The target was the phosphocarrier protein HPr from Planctomycetaceae, and the binder was a nanobody (VHH).

Target sequence: MLRRQVTVNMVEGLHVRPISMIVEVVNDNGCFVQIRYGNKQVEANSQLNLMLLAAPQGSELELLAEGEGAEQVLDHLENLFLTNFEVEGTTESEQVI

Starting nanobody: QVQLQESGGGLVQAGGSLRLSCVASGRGYIIYDLVWFRQAPGKERKFVAAIDGDYKDYAESVKGRFTISRDNAKNTVHLQMNSLKPEDTAVYYCHSADGEIGENYWGKGTQVTVSS

Structure prediction before any mutation:
Amino acid sequence: MLRRQVTVNMVEGLHVRPISMIVEVVNDNGCFVQIRYGNKQVEANSQLNLMLLAAPQGSELELLAEGEGAEQVLDHLENLFLTNFEVEGTTESEQVI
Amino acid sequence: QVQLQESGGGLVQAGGSLRLSCVASGRGYIIYDLVWFRQAPGKERKFVAAIDGDYKDYAESVKGRFTISRDNAKNTVHLQMNSLKPEDTAVYYCHSADGEIGENYWGKGTQVTVSS
Repeated sequence: MLRRQVTVNMVEGLHVRPISMIVEVVNDNGCFVQIRYGNKQVEANSQLNLMLLAAPQGSELELLAEGEGAEQVLDHLENLFLTNFEVEGTTESEQVI
Repeated sequence: QVQLQESGGGLVQAGGSLRLSCVASGRGYIIYDLVWFRQAPGKERKFVAAIDGDYKDYAESVKGRFTISRDNAKNTVHLQMNSLKPEDTAVYYCHSADGEIGENYWGKGTQVTVSS
């Protein structure tokens, strides 16, 4: 099981939009992902379970993943945390009119 | 002590509409984000809709029929439910988390019953 340490830097804490983005990334990749906060550890494929963490700004979380594509999923999730879930991920500027 | 309170549930015929409201009371808590869940008899609580600022998300089973919105002046979140079906019958709960202090708040639920 691969592990990554991340920090909640958003002022609002781990709130609805970041949680929905996490669930989407996890479900799109199909590998087993969990998030640990203190004595709580939940599957990251569930809006409800991630909401229940109630992780405020400054919280240190551990991402755990296993299965095919686990390293890539952890890389993607880690980048989301580093960028405070700002939406620019896969989009590059292209020449359009 | 923050309390969430749902209202607007009731009995309605299939194809009808209901509007649920969730309001926070106590200690001046401002609803920042909110999720609606529902629980049918004998089943687990399931995600219905969420709002976070301008961001909105819906369960696939309710897309196009339900609309979530927030009235910041009244510190209230609404769930407009149109084209109701018998499978929408459930107790509807609102949930909000205060990310600054790590607290979870739940309402006590409001019953929605859709008859055919």

The starting site spanned target H15, the adjoining helix bearing V16, R17 and S20, and a helical patch of Q47, L48, M51 and L52. The nanobody's CDR1 and CDR2 faced the first region, while its framework and CDR3 covered much of the second. Numbering is sequential along each chain, rather than by an antibody scheme. All structures and binding effects came from computation, not experiment. Every replacement was in the nanobody, and each variant was compared with the parent sequence, meaning the best design up to that point.

## Variant 1: Y55E+D57T

In CDR2, Y55 lay against target V16, R17 and S20 and hydrogen-bonded to S20, which D57 only grazed. Overall, Y55E+D57T was a predicted setback. No reliable binding mode emerged. Losing the aromatic cover over the helix may have contributed, although the replacements were not tested separately.

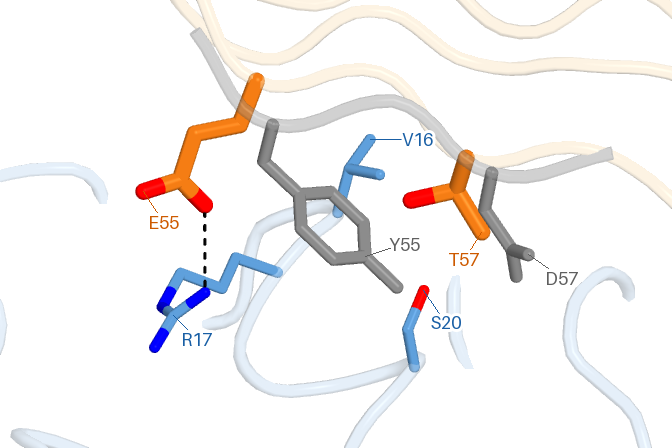
Y55E+D57T near target V16, R17 and S20, with old side chains gray, new ones orange and target residues blue. Only one of the repeated predictions is pictured each time, with dashes for its possible hydrogen bonds; the text counts only contacts that most of the models share.

## Variant 2: D33Y+D52F

D33 in CDR1 touched target V16 and hydrogen-bonded to its backbone. D52 in CDR2 bonded to target H15 and the backbone of V16 and R17. Predicted binding with D33Y+D52F worsened, and the nanobody could not be placed confidently. Small polar groups suit the exposed backbone at the start of a helix, where two rings probably fitted poorly.

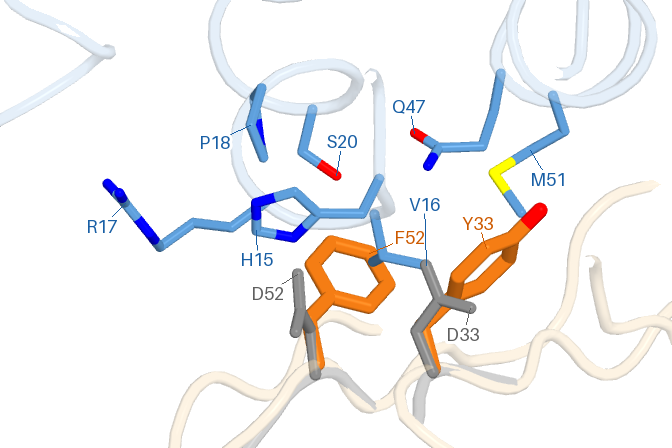
D33Y+D52F laid onto the parent's pose, near target H15, V16 and R17.

## Variant 3: D52E+I101V

D52 bonded to target H15 and the V16 and R17 backbone, whereas I101 in CDR3 had no lasting contact. Against the parent sequence, D52E+I101V was a computed tie. E52 kept the bonds to H15 and R17 but not V16, and V101 made no steady contact either. The longer carboxylate apparently did much the same job.

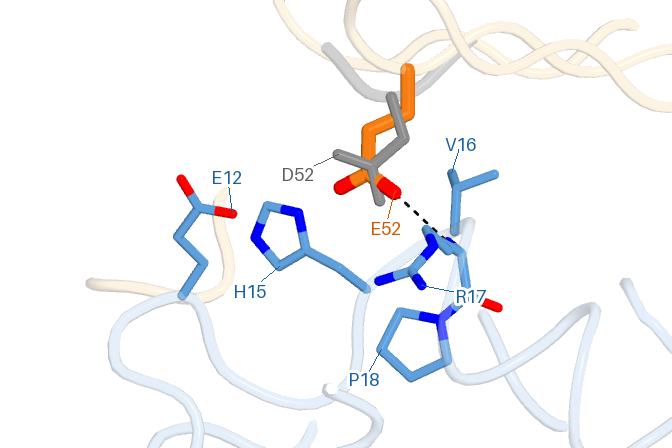
D52E near target H15, V16 and R17.

## Variant 4: Y32T+E103W

Y32 in CDR1 had no persistent target contact, and E103 in CDR3 brushed target A54. Modelled binding strength for Y32T+E103W seemed lower than for the parent sequence. No dependable pose was found, a result that such sparse contacts did not explain.

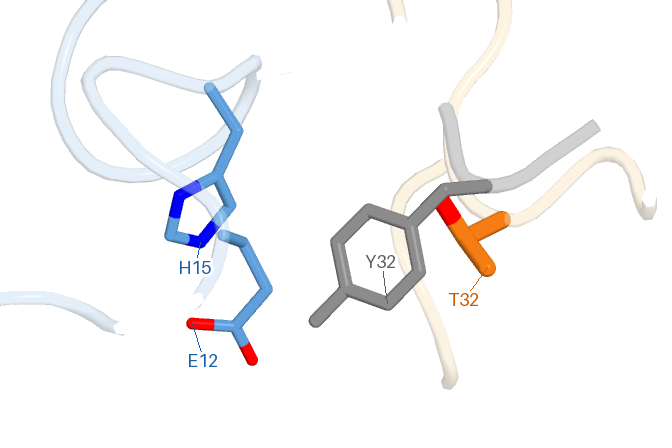
Y32T near target E12 and H15.

## Variant 5: Y55D+D57Y

Y55 covered target V16, R17 and S20, with D57 at the edge of S20. Predicted affinity following Y55D+D57Y turned out lower, and the binding mode was uncertain. As in variant 1, an acid at position 55 may have been a poor substitute for a large, uncharged side chain, even near a target arginine.

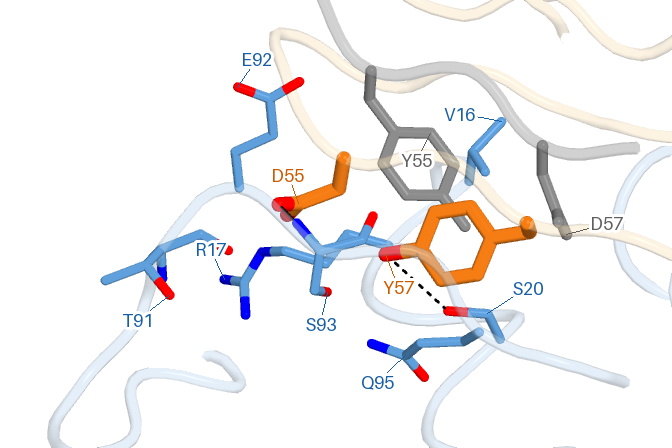
Y55D+D57Y near target V16, R17 and S20.

## Variant 6: G102L

G102 in CDR3 lightly touched target A54 and P56. In the calculations, G102L amounted to a setback, with no well-defined pose. Leucine may have crowded the target loop or prevented a backbone turn that glycine allowed.

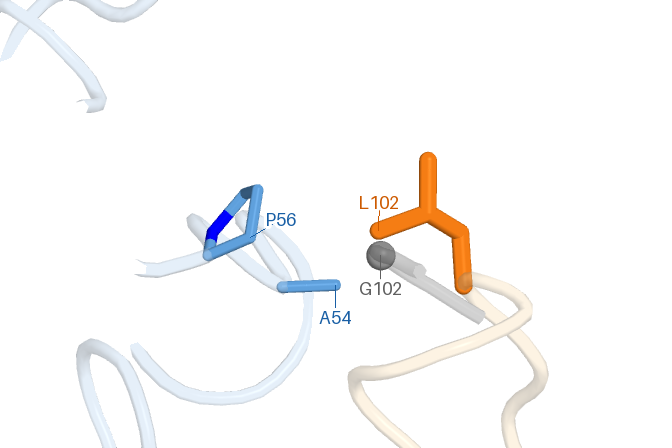
G102L near target A54 and P56.

## Variant 7: D57F+G99Y

D57 grazed target S20, and G99 in CDR3 skimmed the target loops around G13 and A55. Computed binding with D57F+G99Y improved, and this variant became the parent sequence.

The pose shifted. F57 settled against target V16, R17 and S20 and against Q95 and I97 in the C-terminal segment. Y99 met target L14, H15 and A54 and hydrogen-bonded to the L14 backbone. Nanobody F47 reached target I97, and K56 gained a backbone bond to target S93, while D52 and Y55 gave up some helix packing. The rings probably filled underused space on both sides of the site, but their separate contributions were unresolved.

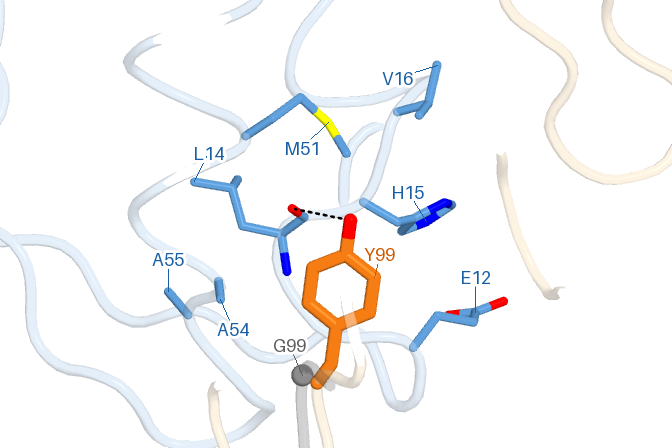
G99Y near target L14, H15 and A54.

## Variant 8: N104W

N104 in CDR3 rested on target L52 and hydrogen-bonded to its backbone. Between N104W and the parent sequence, the predicted advantage went to the parent. W104 touched target L52 and A54, but the bond was gone and nanobody W106 lost contact with L52. Added nonpolar surface apparently could not replace a well-placed amide.

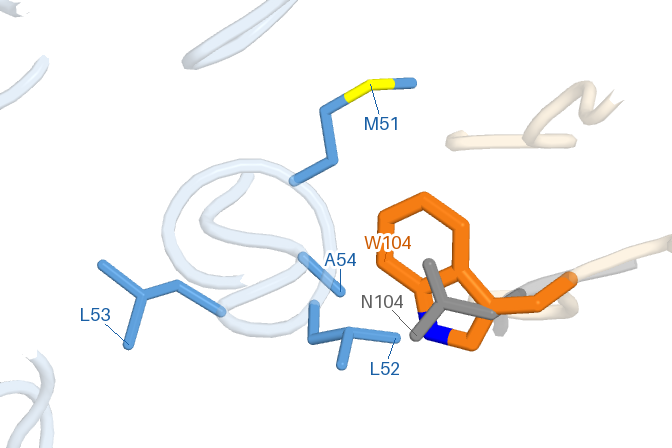
N104W near target L52 and A54.

## Variant 9: D54H+N104W

D54 in CDR2 only brushed target S93, while N104 bonded to the target L52 backbone. Expected binding strength for D54H+N104W fell below that of the parent sequence. H54 stayed peripheral, and both the bond at 104 and the W106 contact with L52 again disappeared. N104W was probably enough to account for the decline.

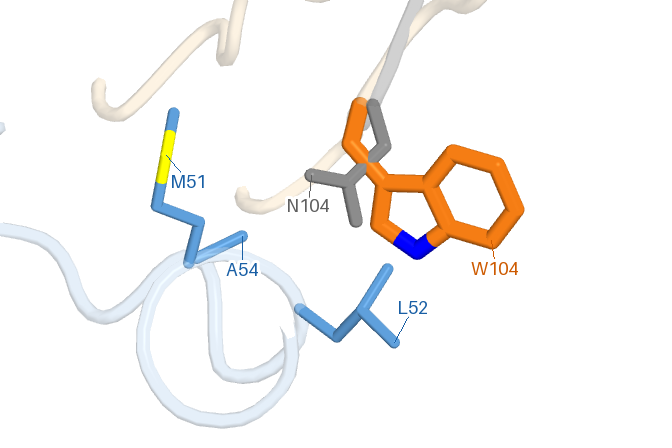
N104W near target M51, L52 and A54.

## Variant 10: F57S+N104P

F57 bridged the target's V16 helix and C-terminal segment, and N104 held the target L52 backbone. Modelled affinity following F57S+N104P came out lower, without a trustworthy pose. Serine offered little packing surface, and proline could not donate a hydrogen bond. Either might have mattered.

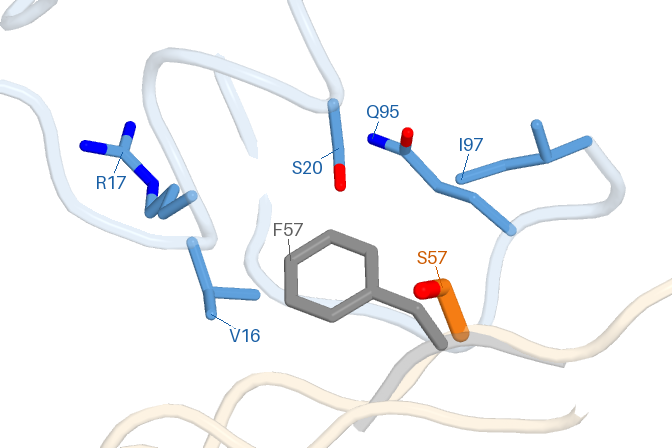
F57S near target V16, R17, Q95 and I97.

## Variant 11: K56T+F57K

K56 in CDR2 made backbone bonds with target S93 and Q95 and touched E94, next to the bridging F57. On balance, K56T+F57K was a neutral change in predicted binding. T56 had no steady contact, and K57 touched only target S20. Nanobody F47 and Y58 also lost contacts with the C-terminal segment, while Y55 regained target V16. The contacts did not explain the tie, which suggested that neither F57 nor this grip on the segment was indispensable.

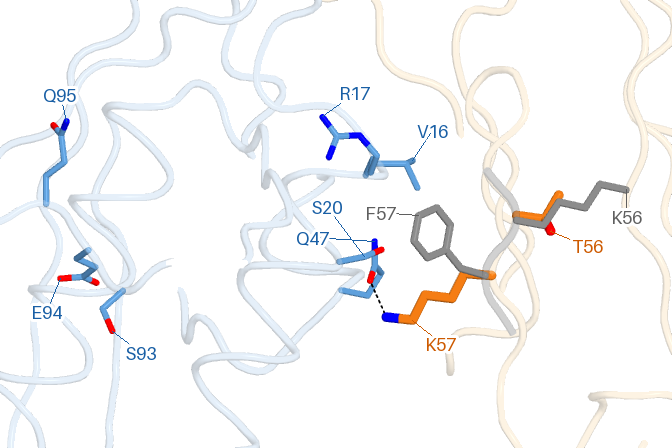
K56T+F57K near target S20, S93, E94 and Q95.

## Variant 12: F57S+N104F

F57 contacted target V16, R17, S20, Q95 and I97, and N104 bonded to target L52. Computed binding with F57S+N104F weakened. S57 scarcely reached S20, and nanobody F47 and K56 lost C-terminal contacts. F104 touched target L52 and A54 without a hydrogen bond. Since variant 11 tolerated losing F57, the missing bond was a plausible cause.

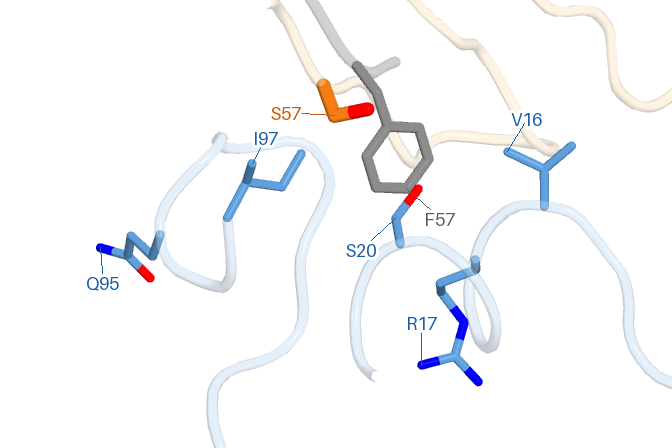
F57S near target V16, S20, Q95 and I97.

## Variant 13: D33Q+Y55M

D33 bonded to the target V16 backbone, and Y55 now leaned on target R17 and S93. Compared with the parent sequence, D33Q+Y55M had the predicted advantage and was carried forward.

Q33 kept the bond and added contact with target H15, while M55 lay against target R17 and Q95. Nanobody Y99 gained target A55, although Y32 lost its contacts with target E12 and H15. Glutamine's reach and methionine's flexibility may have suited the shifted pose, but neither was tested alone.

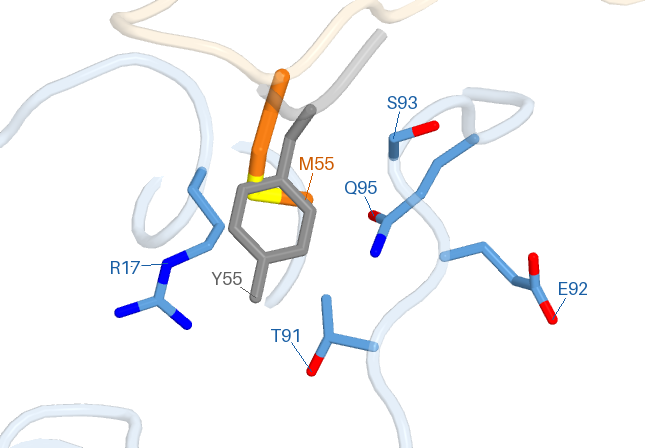
Y55M near target R17, S93 and Q95.

## Variant 14: H95I

Nanobody H95, at the base of CDR3, pressed against target M51. Modelled binding strength for H95I seemed lower than for the parent sequence. I95 lost that contact and only skimmed target L48 and L52. The flat ring probably met methionine better than a branched chain did, despite being less hydrophobic.

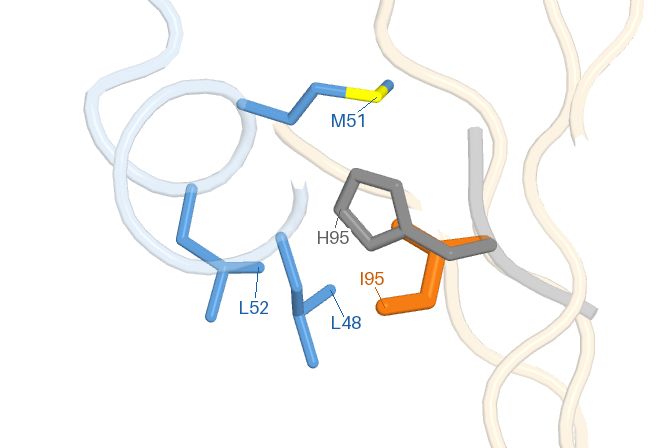
H95I near target L48, M51 and L52.

## Variant 15: A97V

Nanobody A97 in CDR3 barely reached target M51 and A54. Predicted affinity following A97V turned out higher, making this the parent sequence. V97 sat against A54, and its extra methyl groups probably closed a small nonpolar gap.

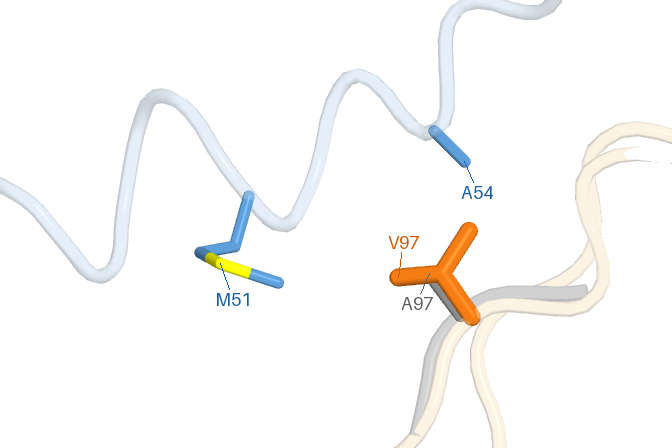
A97V near target M51 and A54.

## Variant 16: Q33D+M55Y

Q33 touched target H15 and V16, and M55 touched target R17, T91 and Q95. Q33D+M55Y, which restored both starting residues, was a large predicted setback. D33 kept the V16 backbone bond but lost H15. Y55 exchanged Q95 for target E92 and S93, and nanobody Y99 lost target A55. This supported the joint value of Q33 and M55 without separating them.

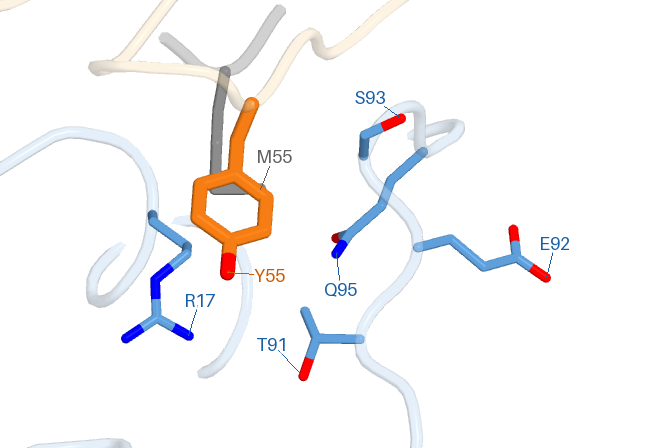
M55Y near target R17, T91, S93 and Q95.

## Variant 17: Y32N+Y58V

Y32 grazed target E12. Y58 in CDR2 touched target E94 and formed backbone bonds with target Q95 and I97. Computed binding with Y32N+Y58V held. N32 had no stable contact, and V58 preserved those of Y58, probably because strand-like backbone pairing did not require a ring.

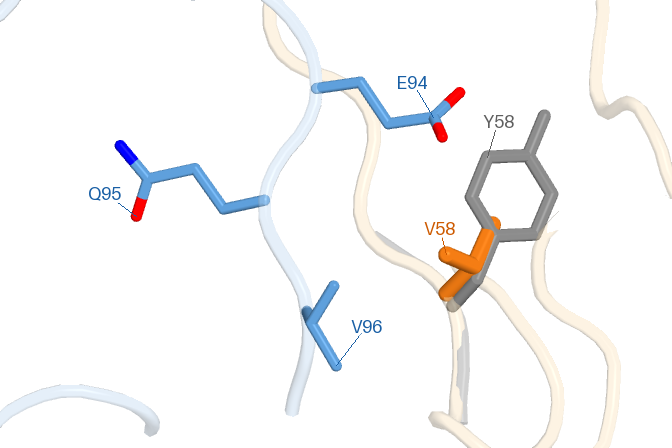
Y58V near target E94, Q95 and V96.

## Variant 18: Y58V

Y58 lay on target E94 and paired with the backbone of target Q95 and I97. Y58V alone tied with the parent sequence in predicted binding and was not retained. V58 kept the same contacts, consistent with valine's preference for extended strands.

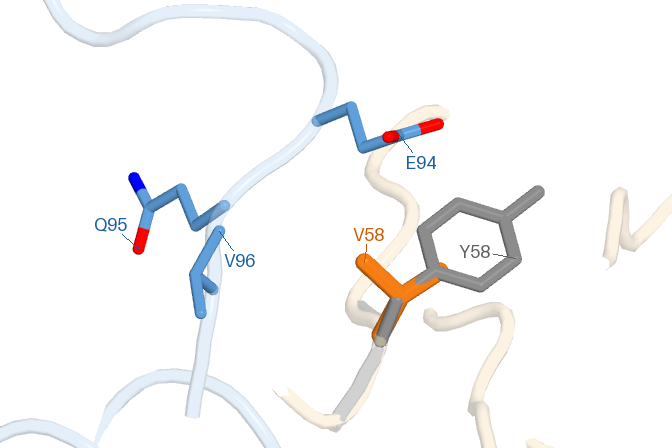
Y58V beside target E94, Q95 and V96.

## Final design and target preferences

The best design was variant 15, carrying D33Q+Y55M+D57F+A97V+G99Y. Its predicted binding was far better than that of the starting nanobody, and its interface was modelled with confidence.

Final nanobody: QVQLQESGGGLVQAGGSLRLSCVASGRGYIIYQLVWFRQAPGKERKFVAAIDGDMKFYAESVKGRFTISRDNAKNTVHLQMNSLKPEDTAVYYCHSVDYEIGENYWGKGTQVTVSS

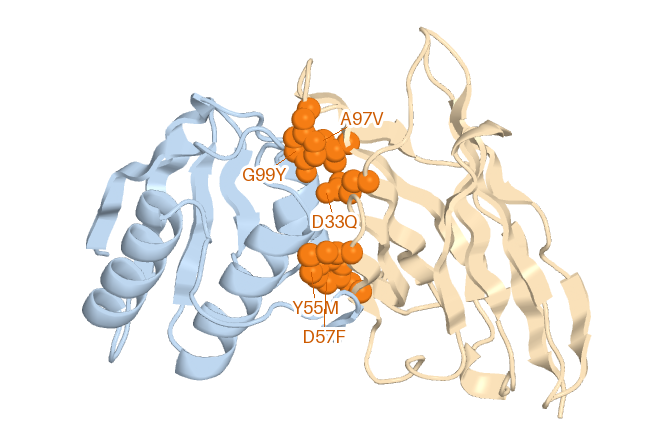
The whole final complex, with the target pale blue, the nanobody pale orange and side chains differing from the start as orange spheres.

The predictions favored polar side chains where the target exposed its backbone: Q33 and an acid at 52 by target H15–R17, and N104 at target L52. Around these, they favored closely fitted packing, with nanobody H95 on target M51, V97 on target A54, and Y99 along target G13–H15, A54 and A55. Nanobody V35, F37 and W106, which were never varied, covered the nonpolar patch of target L48, M51 and L52.

Between the V16 helix and the C-terminal segment, the preferred design used flexible M55, introduced with Q33, and aromatic F57, introduced with Y99, although K56T+F57K was tolerated. Nanobody positions 56 and 58 paired with that segment through their backbones, and either tyrosine or valine served at 58.

The predictions argued against aromatic residues at 104, leucine at 102 and isoleucine at 95. Rings at both 33 and 52 and acids at 55 were also disfavored, though tested only in double replacements. Added bulk appeared useful where it filled a gap, and costly where it displaced a hydrogen bond to the target backbone.